Fitting a minibinder to the helices of the protease Prp

An arginine stands on a helical face of the ribosomal processing cysteine protease Prp, offering a positive charge and several hydrogen-bond donors beside a patch of nonpolar side chains. This protein, from the Terrabacteria group, is the target of a 79-residue minibinder. The structures and binding effects described here are all computed, not measured.

Target sequence: MINIKKKKNVITISGHANYRDKDDIVCASVSSIMYTSVNALLRFDEKSIEYMDDGNTVTIKVNKDDDITNTLIINMLSLFNELALKYKKNINFEMEEE

Starting binder sequence: HRSRKLSPEAQGYAFAEFSLADALEEVLRRGGGASEERFEELDRAKERLREEAENGDDERAYEAAQELQDIAIEFLREQ

Predicted structure:
């Protein structure tokens, strides 16, 4: 099961963070959304996020509060939510609010 | 005779790039500085990605998706 969690400005994705291993459609979709979003964020502003991948967990810490950064993060989270609704047995998506 | 489906990886990539491009286009519209020619270029890039995804050609879909992101980011930087 893939776990996607957002707590404050930190987003974590665990369970399948390896892009070079064998993929199923669920893992491929999560990885593709995350990779394309992270790439765009860093290409636009290298200080917008901190991206860490320890091989088991990907961590994205959002450091900027500008329109482009927020739009890309909201888009990524929206896509994760759509996938989690479609693959309820494979993806757990949690957003913690204050 | 090219009736194939994208691999799961290519399908996910194309899906993500469509959505990302739409989001960035919205930012461009809010900014008010982009010409109509820029939006037409984005539309053509989206259409190309759609066509390659429907043809089921992974490599061409990856290329079209990468081009779409490149174009969207370029136009945002021009603002």

The arginine is target R43. Binder helix 3 meets it and its neighbors, while binder helix 1 runs across the site from target I25 to target T71. Each step makes two changes to the binder and is compared with the reference, the best design so far.

Step 1 makes the changes Y13F and Q69N. Y13, in helix 1, rests on target T36 and hydrogen-bonds through its backbone to target S32. Q69, in helix 3, touches target A40 and hydrogen-bonds to target N39, R43 and the backbone of T36. Predicted affinity decreases sharply. F13 keeps its backbone bond and shifts its packing to S32, but N69 only grazes the target. Asparagine is one carbon shorter than glutamine, so its amide probably falls short of these partners.

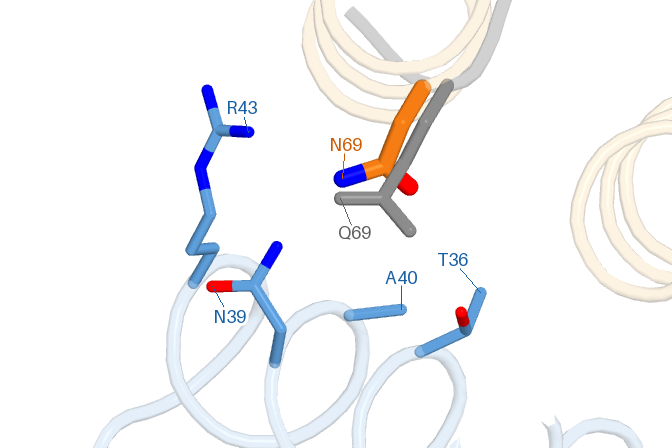
Q69N beside target T36, N39, A40 and R43, with the old side chain in gray, the new one in orange and target residues in blue. In every panel, a dashed line is a polar contact in that particular model; the text follows the consensus of the predictions, so the two can differ.

Step 2 combines Y13P with E17R, replacing two helix 1 residues that lie against target T36. The pair underperforms badly in silico. R17 still reaches T36, but P13 touches only target S32, without the hydrogen bond. Binder L20 and Q69 also lose target A40, and Q69 loses its bond to target R43. Proline disrupts helices, which could explain effects so far away.

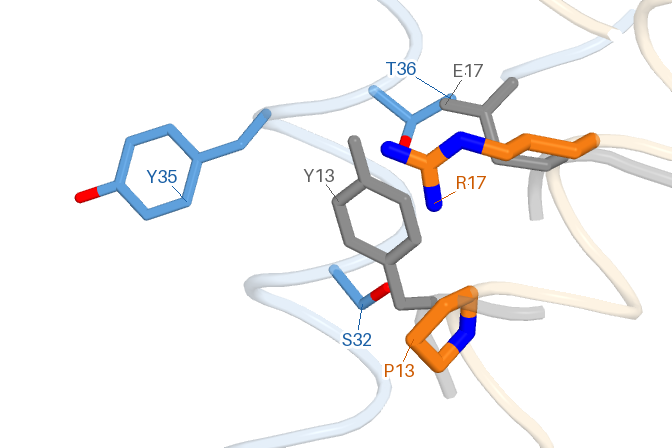
Y13P and E17R with target S32, Y35 and T36.

Step 3 tries Y13S, removing the ring from target T36, together with L24F, at a helix 1 leucine that touches target L72. Predicted affinity stays about level, and the reference stands. S13 makes little contact, while F24 covers target L72 and A40, and binder I73 loses A40. The tyrosine appears dispensable, unless the new phenylalanine is making up for it.

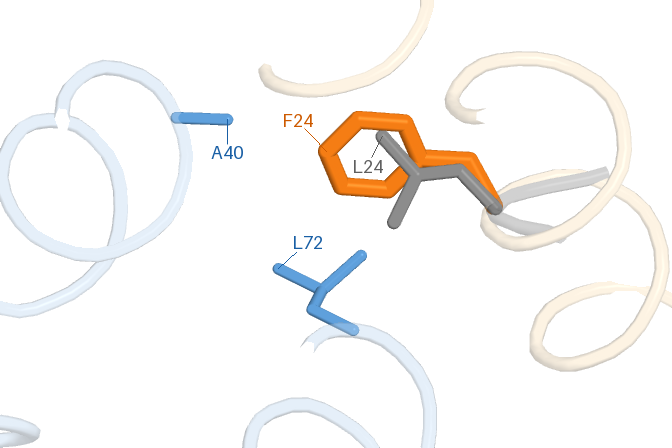
L24F with target A40 and L72.

In step 4 the changes are L24A and R30Q, both in helix 1. L24 lies on target L72, and R30 forms a salt bridge with target D67 and a hydrogen bond with target T71. The design performs much like the reference in silico and is not adopted. Neither new residue holds a steady contact, which suggests that this end of the helix contributes little.

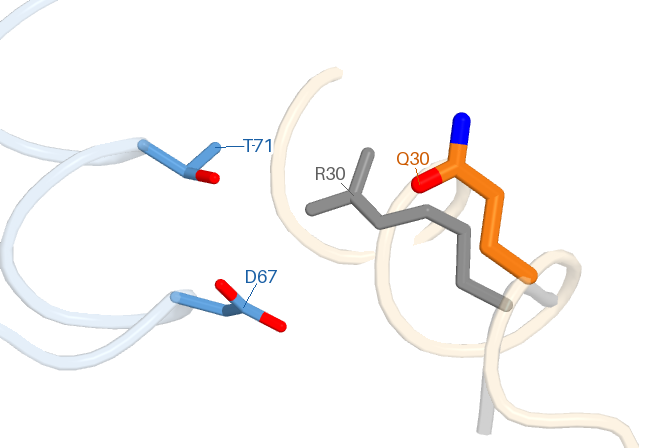
R30Q with target D67 and T71.

Step 5 pairs L24K, again over target L72, with R77N. R77, in helix 3, leans on target F44 and hydrogen-bonds to the backbone of target R43. Together they are expected to hurt greatly. The binder cannot be placed with confidence, so there are no contacts to read. A charge beside L72 may be unwelcome, or asparagine may be too short to replace arginine.

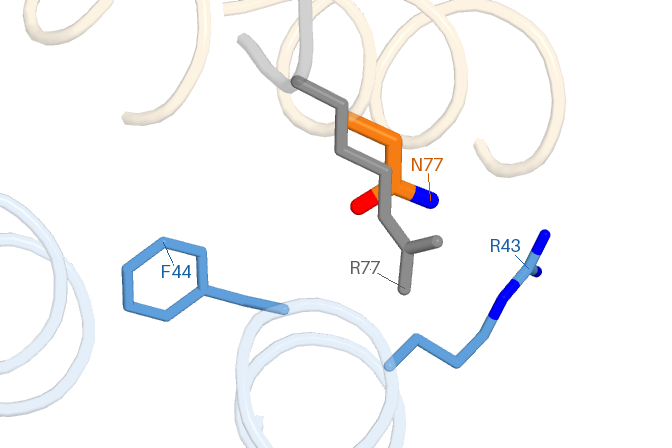
R77N with target R43 and F44.

Step 6 introduces Y13V and Q69F, replacing the ring on target T36 and the amide bonded to target T36, N39 and R43. Predicted affinity falls steeply. V13 retains only the backbone bond to target S32. F69 lies against target N39, A40 and R43, and binder R77 slips off target F44. Since position 13 accepts serine in step 3, the likelier cause is a ring at 69 that cannot make the amide's hydrogen bonds.

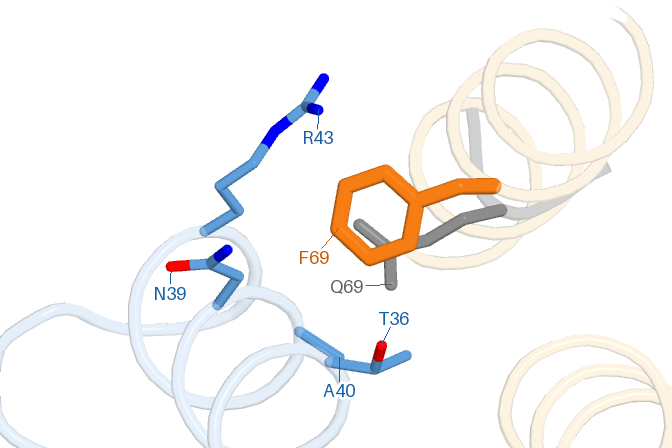
Q69F with target T36, N39, A40 and R43.

Step 7 changes helix 3 with Q69M and I73L. Both original residues touch target A40 and R43, the glutamine as part of its hydrogen-bond network. The variant underperforms by a wide margin in silico. M69 scarcely reaches the target, L73 keeps only R43, and binder L20 trades target A40 and L72 for T36 and N75. Methionine has roughly glutamine's length without its amide, pointing again to the hydrogen bonds, although no step changes Q69 alone.

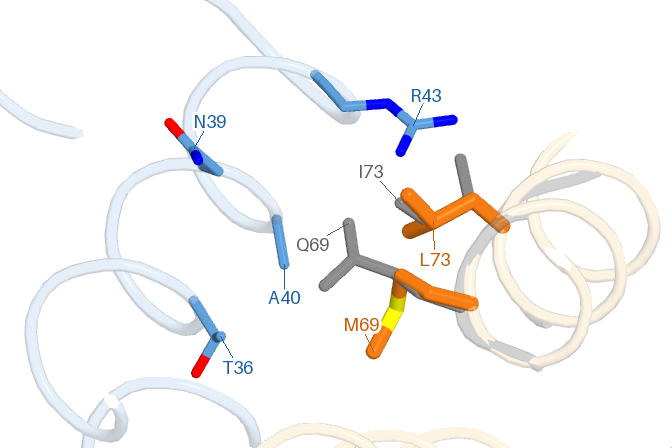
Q69M and I73L with target T36, N39, A40 and R43.

Step 8 makes G12I and E40R. G12, in helix 1, only brushes target S29 and S32, and binder E40, in helix 2, has no steady target contact. Predicted affinity increases, and this design becomes the reference. I12 settles against target I25 and S29, while R40 stays clear of the interface. Replacing glycine plausibly adds packing and steadies the helix, but the charge reversal at 40 could also contribute.

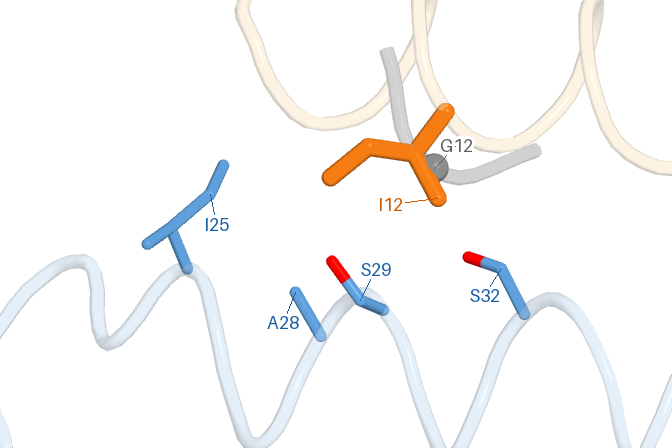
G12I with target I25, A28, S29 and S32.

Step 9 tests E9Y and L20H in helix 1. E9 lightly touches target A28 and S32, and L20 sits on target A40 and L72. These changes are expected to hurt severely. Y9 reaches target D23, I25 and A28, and H20 hydrogen-bonds to target S37 and N75, but leaves A40. Binder I12, R30 and R77 each lose a contact. The new hydrogen bonds may not repay the cost of putting a polar ring on a nonpolar patch.

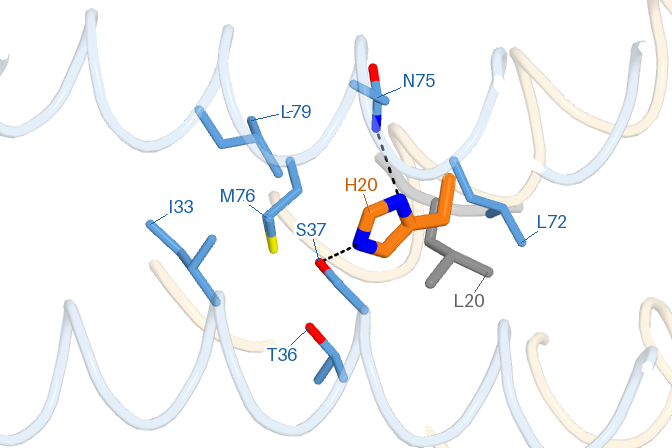
L20H among target T36, S37, L72 and N75.

Step 10 combines I12L and A16F. In helix 1, I12 touches target I25 and S29, and A16 fits against target I33 and T36. Predicted affinity drops drastically, and no reliable bound arrangement emerges. Where an alanine already reaches the target, a phenyl ring probably has no room, though the leucine's part is unknown.

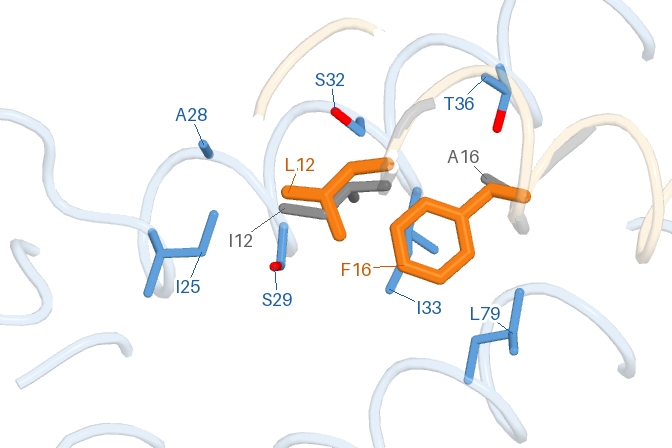
A16F and I12L with target I25, S29, I33 and T36.

Step 11 brings F15S and R30Y to helix 1. F15 rests on target L79, and R30 bonds to target D67 and T71. In silico, the result underperforms heavily. Neither replacement stays in contact with the target. Because step 4 gives up the R30 contacts at little cost, uncovering hydrophobic L79 is the more likely explanation.

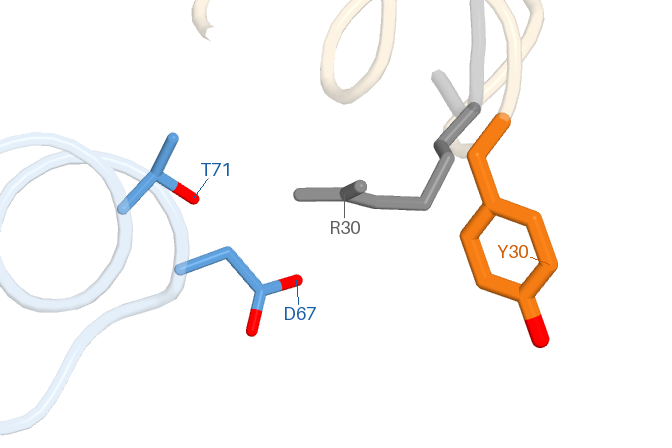
R30Y with target D67 and T71.

Step 12 makes V27A and R77M. V27, in helix 1, touches target T71. In the present reference, R77 lies on target F44 and hydrogen-bonds to the backbone of both R43 and F44. A large decrease in predicted affinity follows. A27 still touches T71 and M77 still touches F44, but the hydrogen bonds are gone. Methionine has no donor for backbone carbonyls, which may account for the loss.

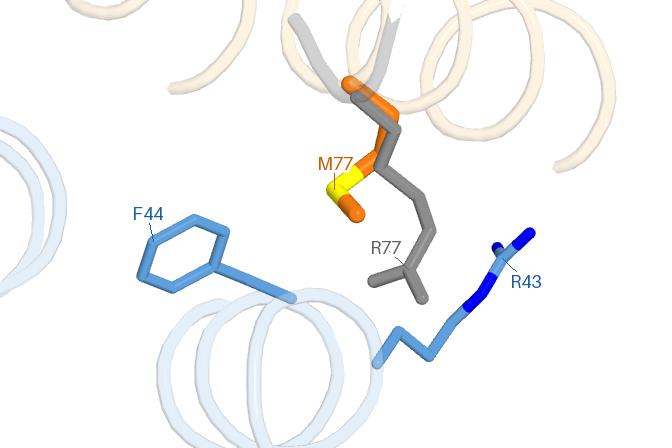
R77M with target R43 and F44.

Step 13 pairs L20N, on target A40 and L72, with L76R, at a helix 3 leucine touching target I68. The combination is expected to hurt substantially. N20 keeps L72 and bonds to target N75 but gives up A40. R76 moves to target F44 and bonds to its backbone, while binder R77 loses its bond to target R43. Two hydrophobic contacts have been exchanged for polar ones, and either exchange could be costly.

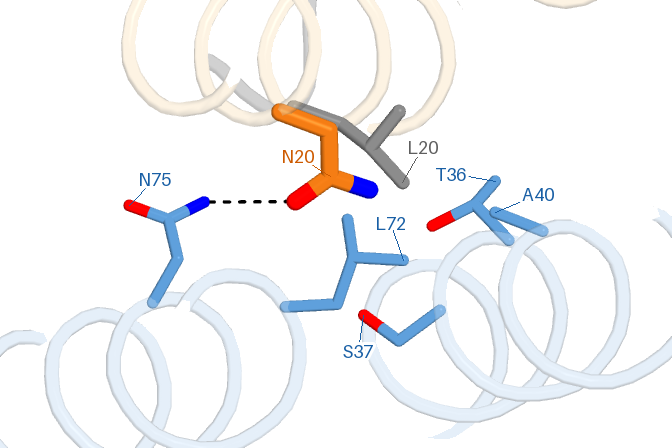
L20N with target T36, S37, A40, L72 and N75.

Step 14 tries A16S and S19D in helix 1. A16 touches target I33 and T36, while S19 touches target L79 and hydrogen-bonds to target N75. Predicted affinity is essentially unchanged, so the reference stays. S16 keeps T36 but not I33, and D19 preserves both contacts of the serine. Position 16 seems to tolerate polarity when the side chain remains small.

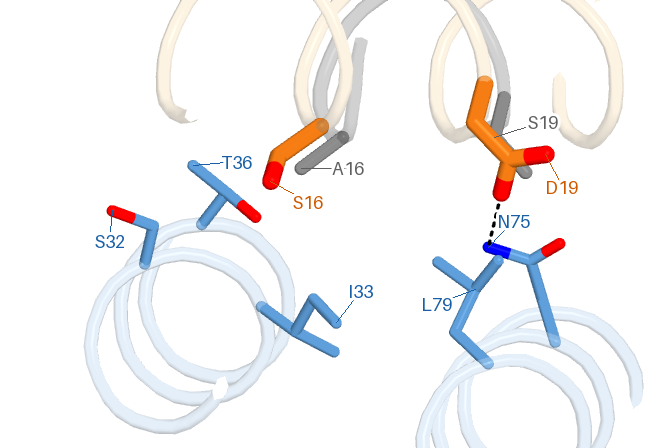
A16S and S19D with target S32, I33, T36, N75 and L79.

In step 15 the changes are I12A, over target I25 and S29, and A23Q, at a helix 1 alanine touching target N75. The design outperforms the reference in silico and replaces it. A12 keeps only S29, and Q23 lies against N75. Binder A16 gains target S32, and binder L20 gains target T36. Alanine favors helices and may let this one sit closer, so the benefit in step 8 need not come from bulk. The longer Q23 could also be responsible.

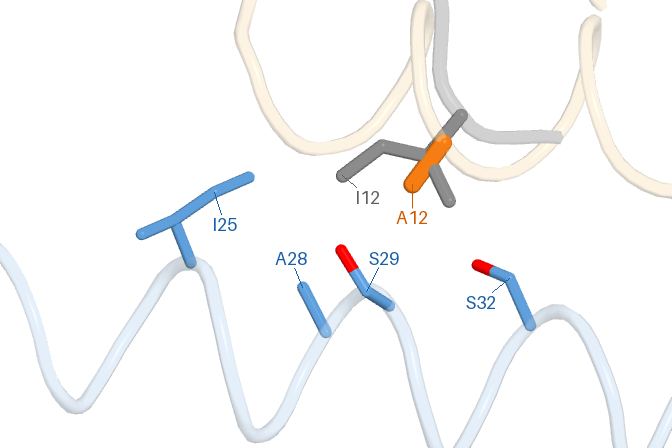
I12A with target I25, A28, S29 and S32.

Step 16 combines E17V and L20H. E17 touches target T36, and L20 now spans target T36, A40 and L72. Predicted affinity decreases greatly, and the model finds no dependable way to seat the binder. Valine is a poor helix former, but a large loss also accompanies both earlier polar replacements of L20, making the histidine a likely cause.

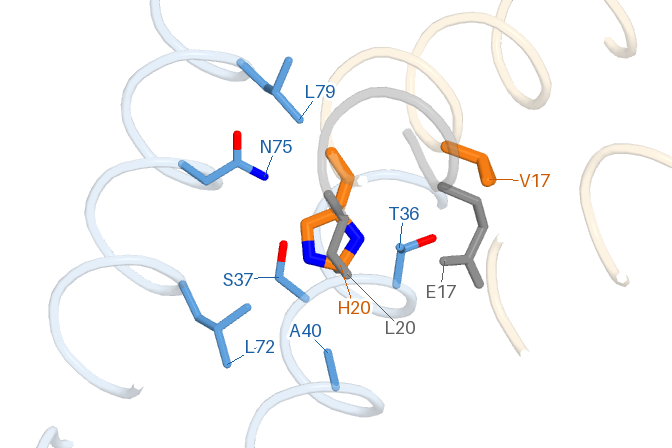
L20H and E17V with target T36, A40, L72 and N75.

Step 17 makes P8E and Q66E. P8, at the start of helix 1, touches target I25, and Q66, in helix 3, has no steady target contact. The pair is expected neither to help nor to hurt appreciably, and is not kept. E8 still touches I25 but approaches the like charge of target D23, and E66 remains out of contact. At the edge of the site, water may soften the repulsion.

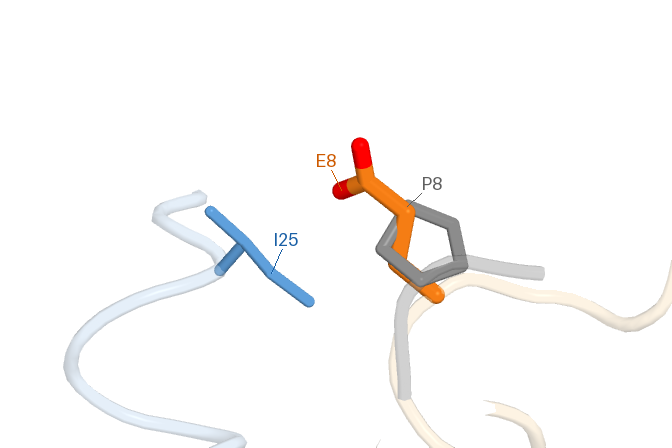
P8E with target I25.

Step 18 tests S19A and R77K. S19 bonds to target N75 and touches target L79, while R77 rests on target F44 and bonds to the backbone of R43 and F44. Predicted affinity increases, and both changes are kept. A19 gives up the hydrogen bond but stays on L79, a surface that plausibly suits a methyl group. K77 retains the F44 packing and the bond to R43. Unlike asparagine or methionine, lysine offers both reach and a charged donor, though the gain cannot be assigned to either change.

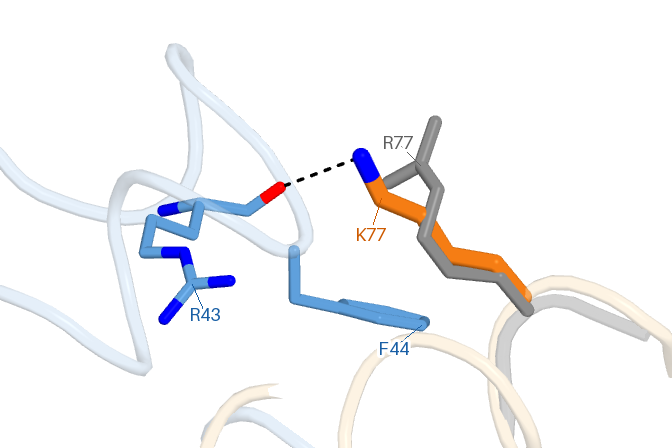
R77K with target R43 and F44.

This design is the best overall, carrying G12A, S19A, A23Q, E40R and R77K. It far outperforms the starting binder in silico, and its interface is predicted with confidence.

Final binder sequence: HRSRKLSPEAQAYAFAEFALADQLEEVLRRGGGASEERFRELDRAKERLREEAENGDDERAYEAAQELQDIAIEFLKEQ

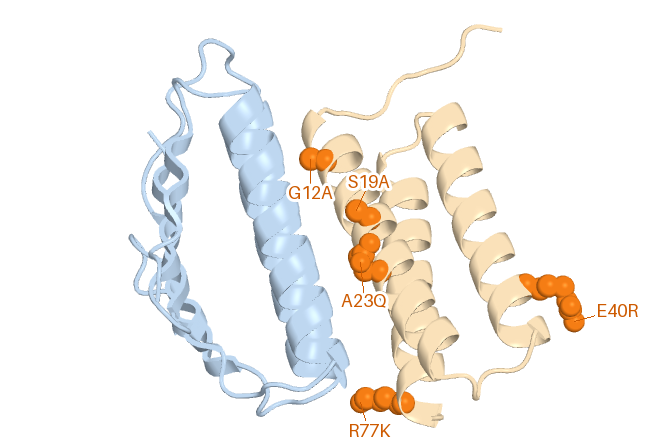
The final complex, with the target in pale blue, the binder in pale orange and side chains that differ from the start as orange spheres.

Because changes come in pairs, the lessons are inferences. The predictions favor two polar anchors on binder helix 3: glutamine at 69, bonding to target T36, N39 and R43, and a long, positive side chain at 77, lying on target F44 and bonding to the R43 backbone. On helix 1 they favor leucine at 20 over target T36, A40 and L72, phenylalanine at 15 over target L79, and small residues at 12, 16 and 19. Q23 against target N75 is part of the best design, as are the hydrophobic I73 and L76 of helix 3.

Binder positions 8, 13, 24 and 30 appear more forgiving, although not every replacement there fares well. The predictions argue against shortening the side chain or removing its hydrogen-bonding group at 69 or 77, placing a polar residue at 20, crowding 16 with a ring, and putting proline within helix 1.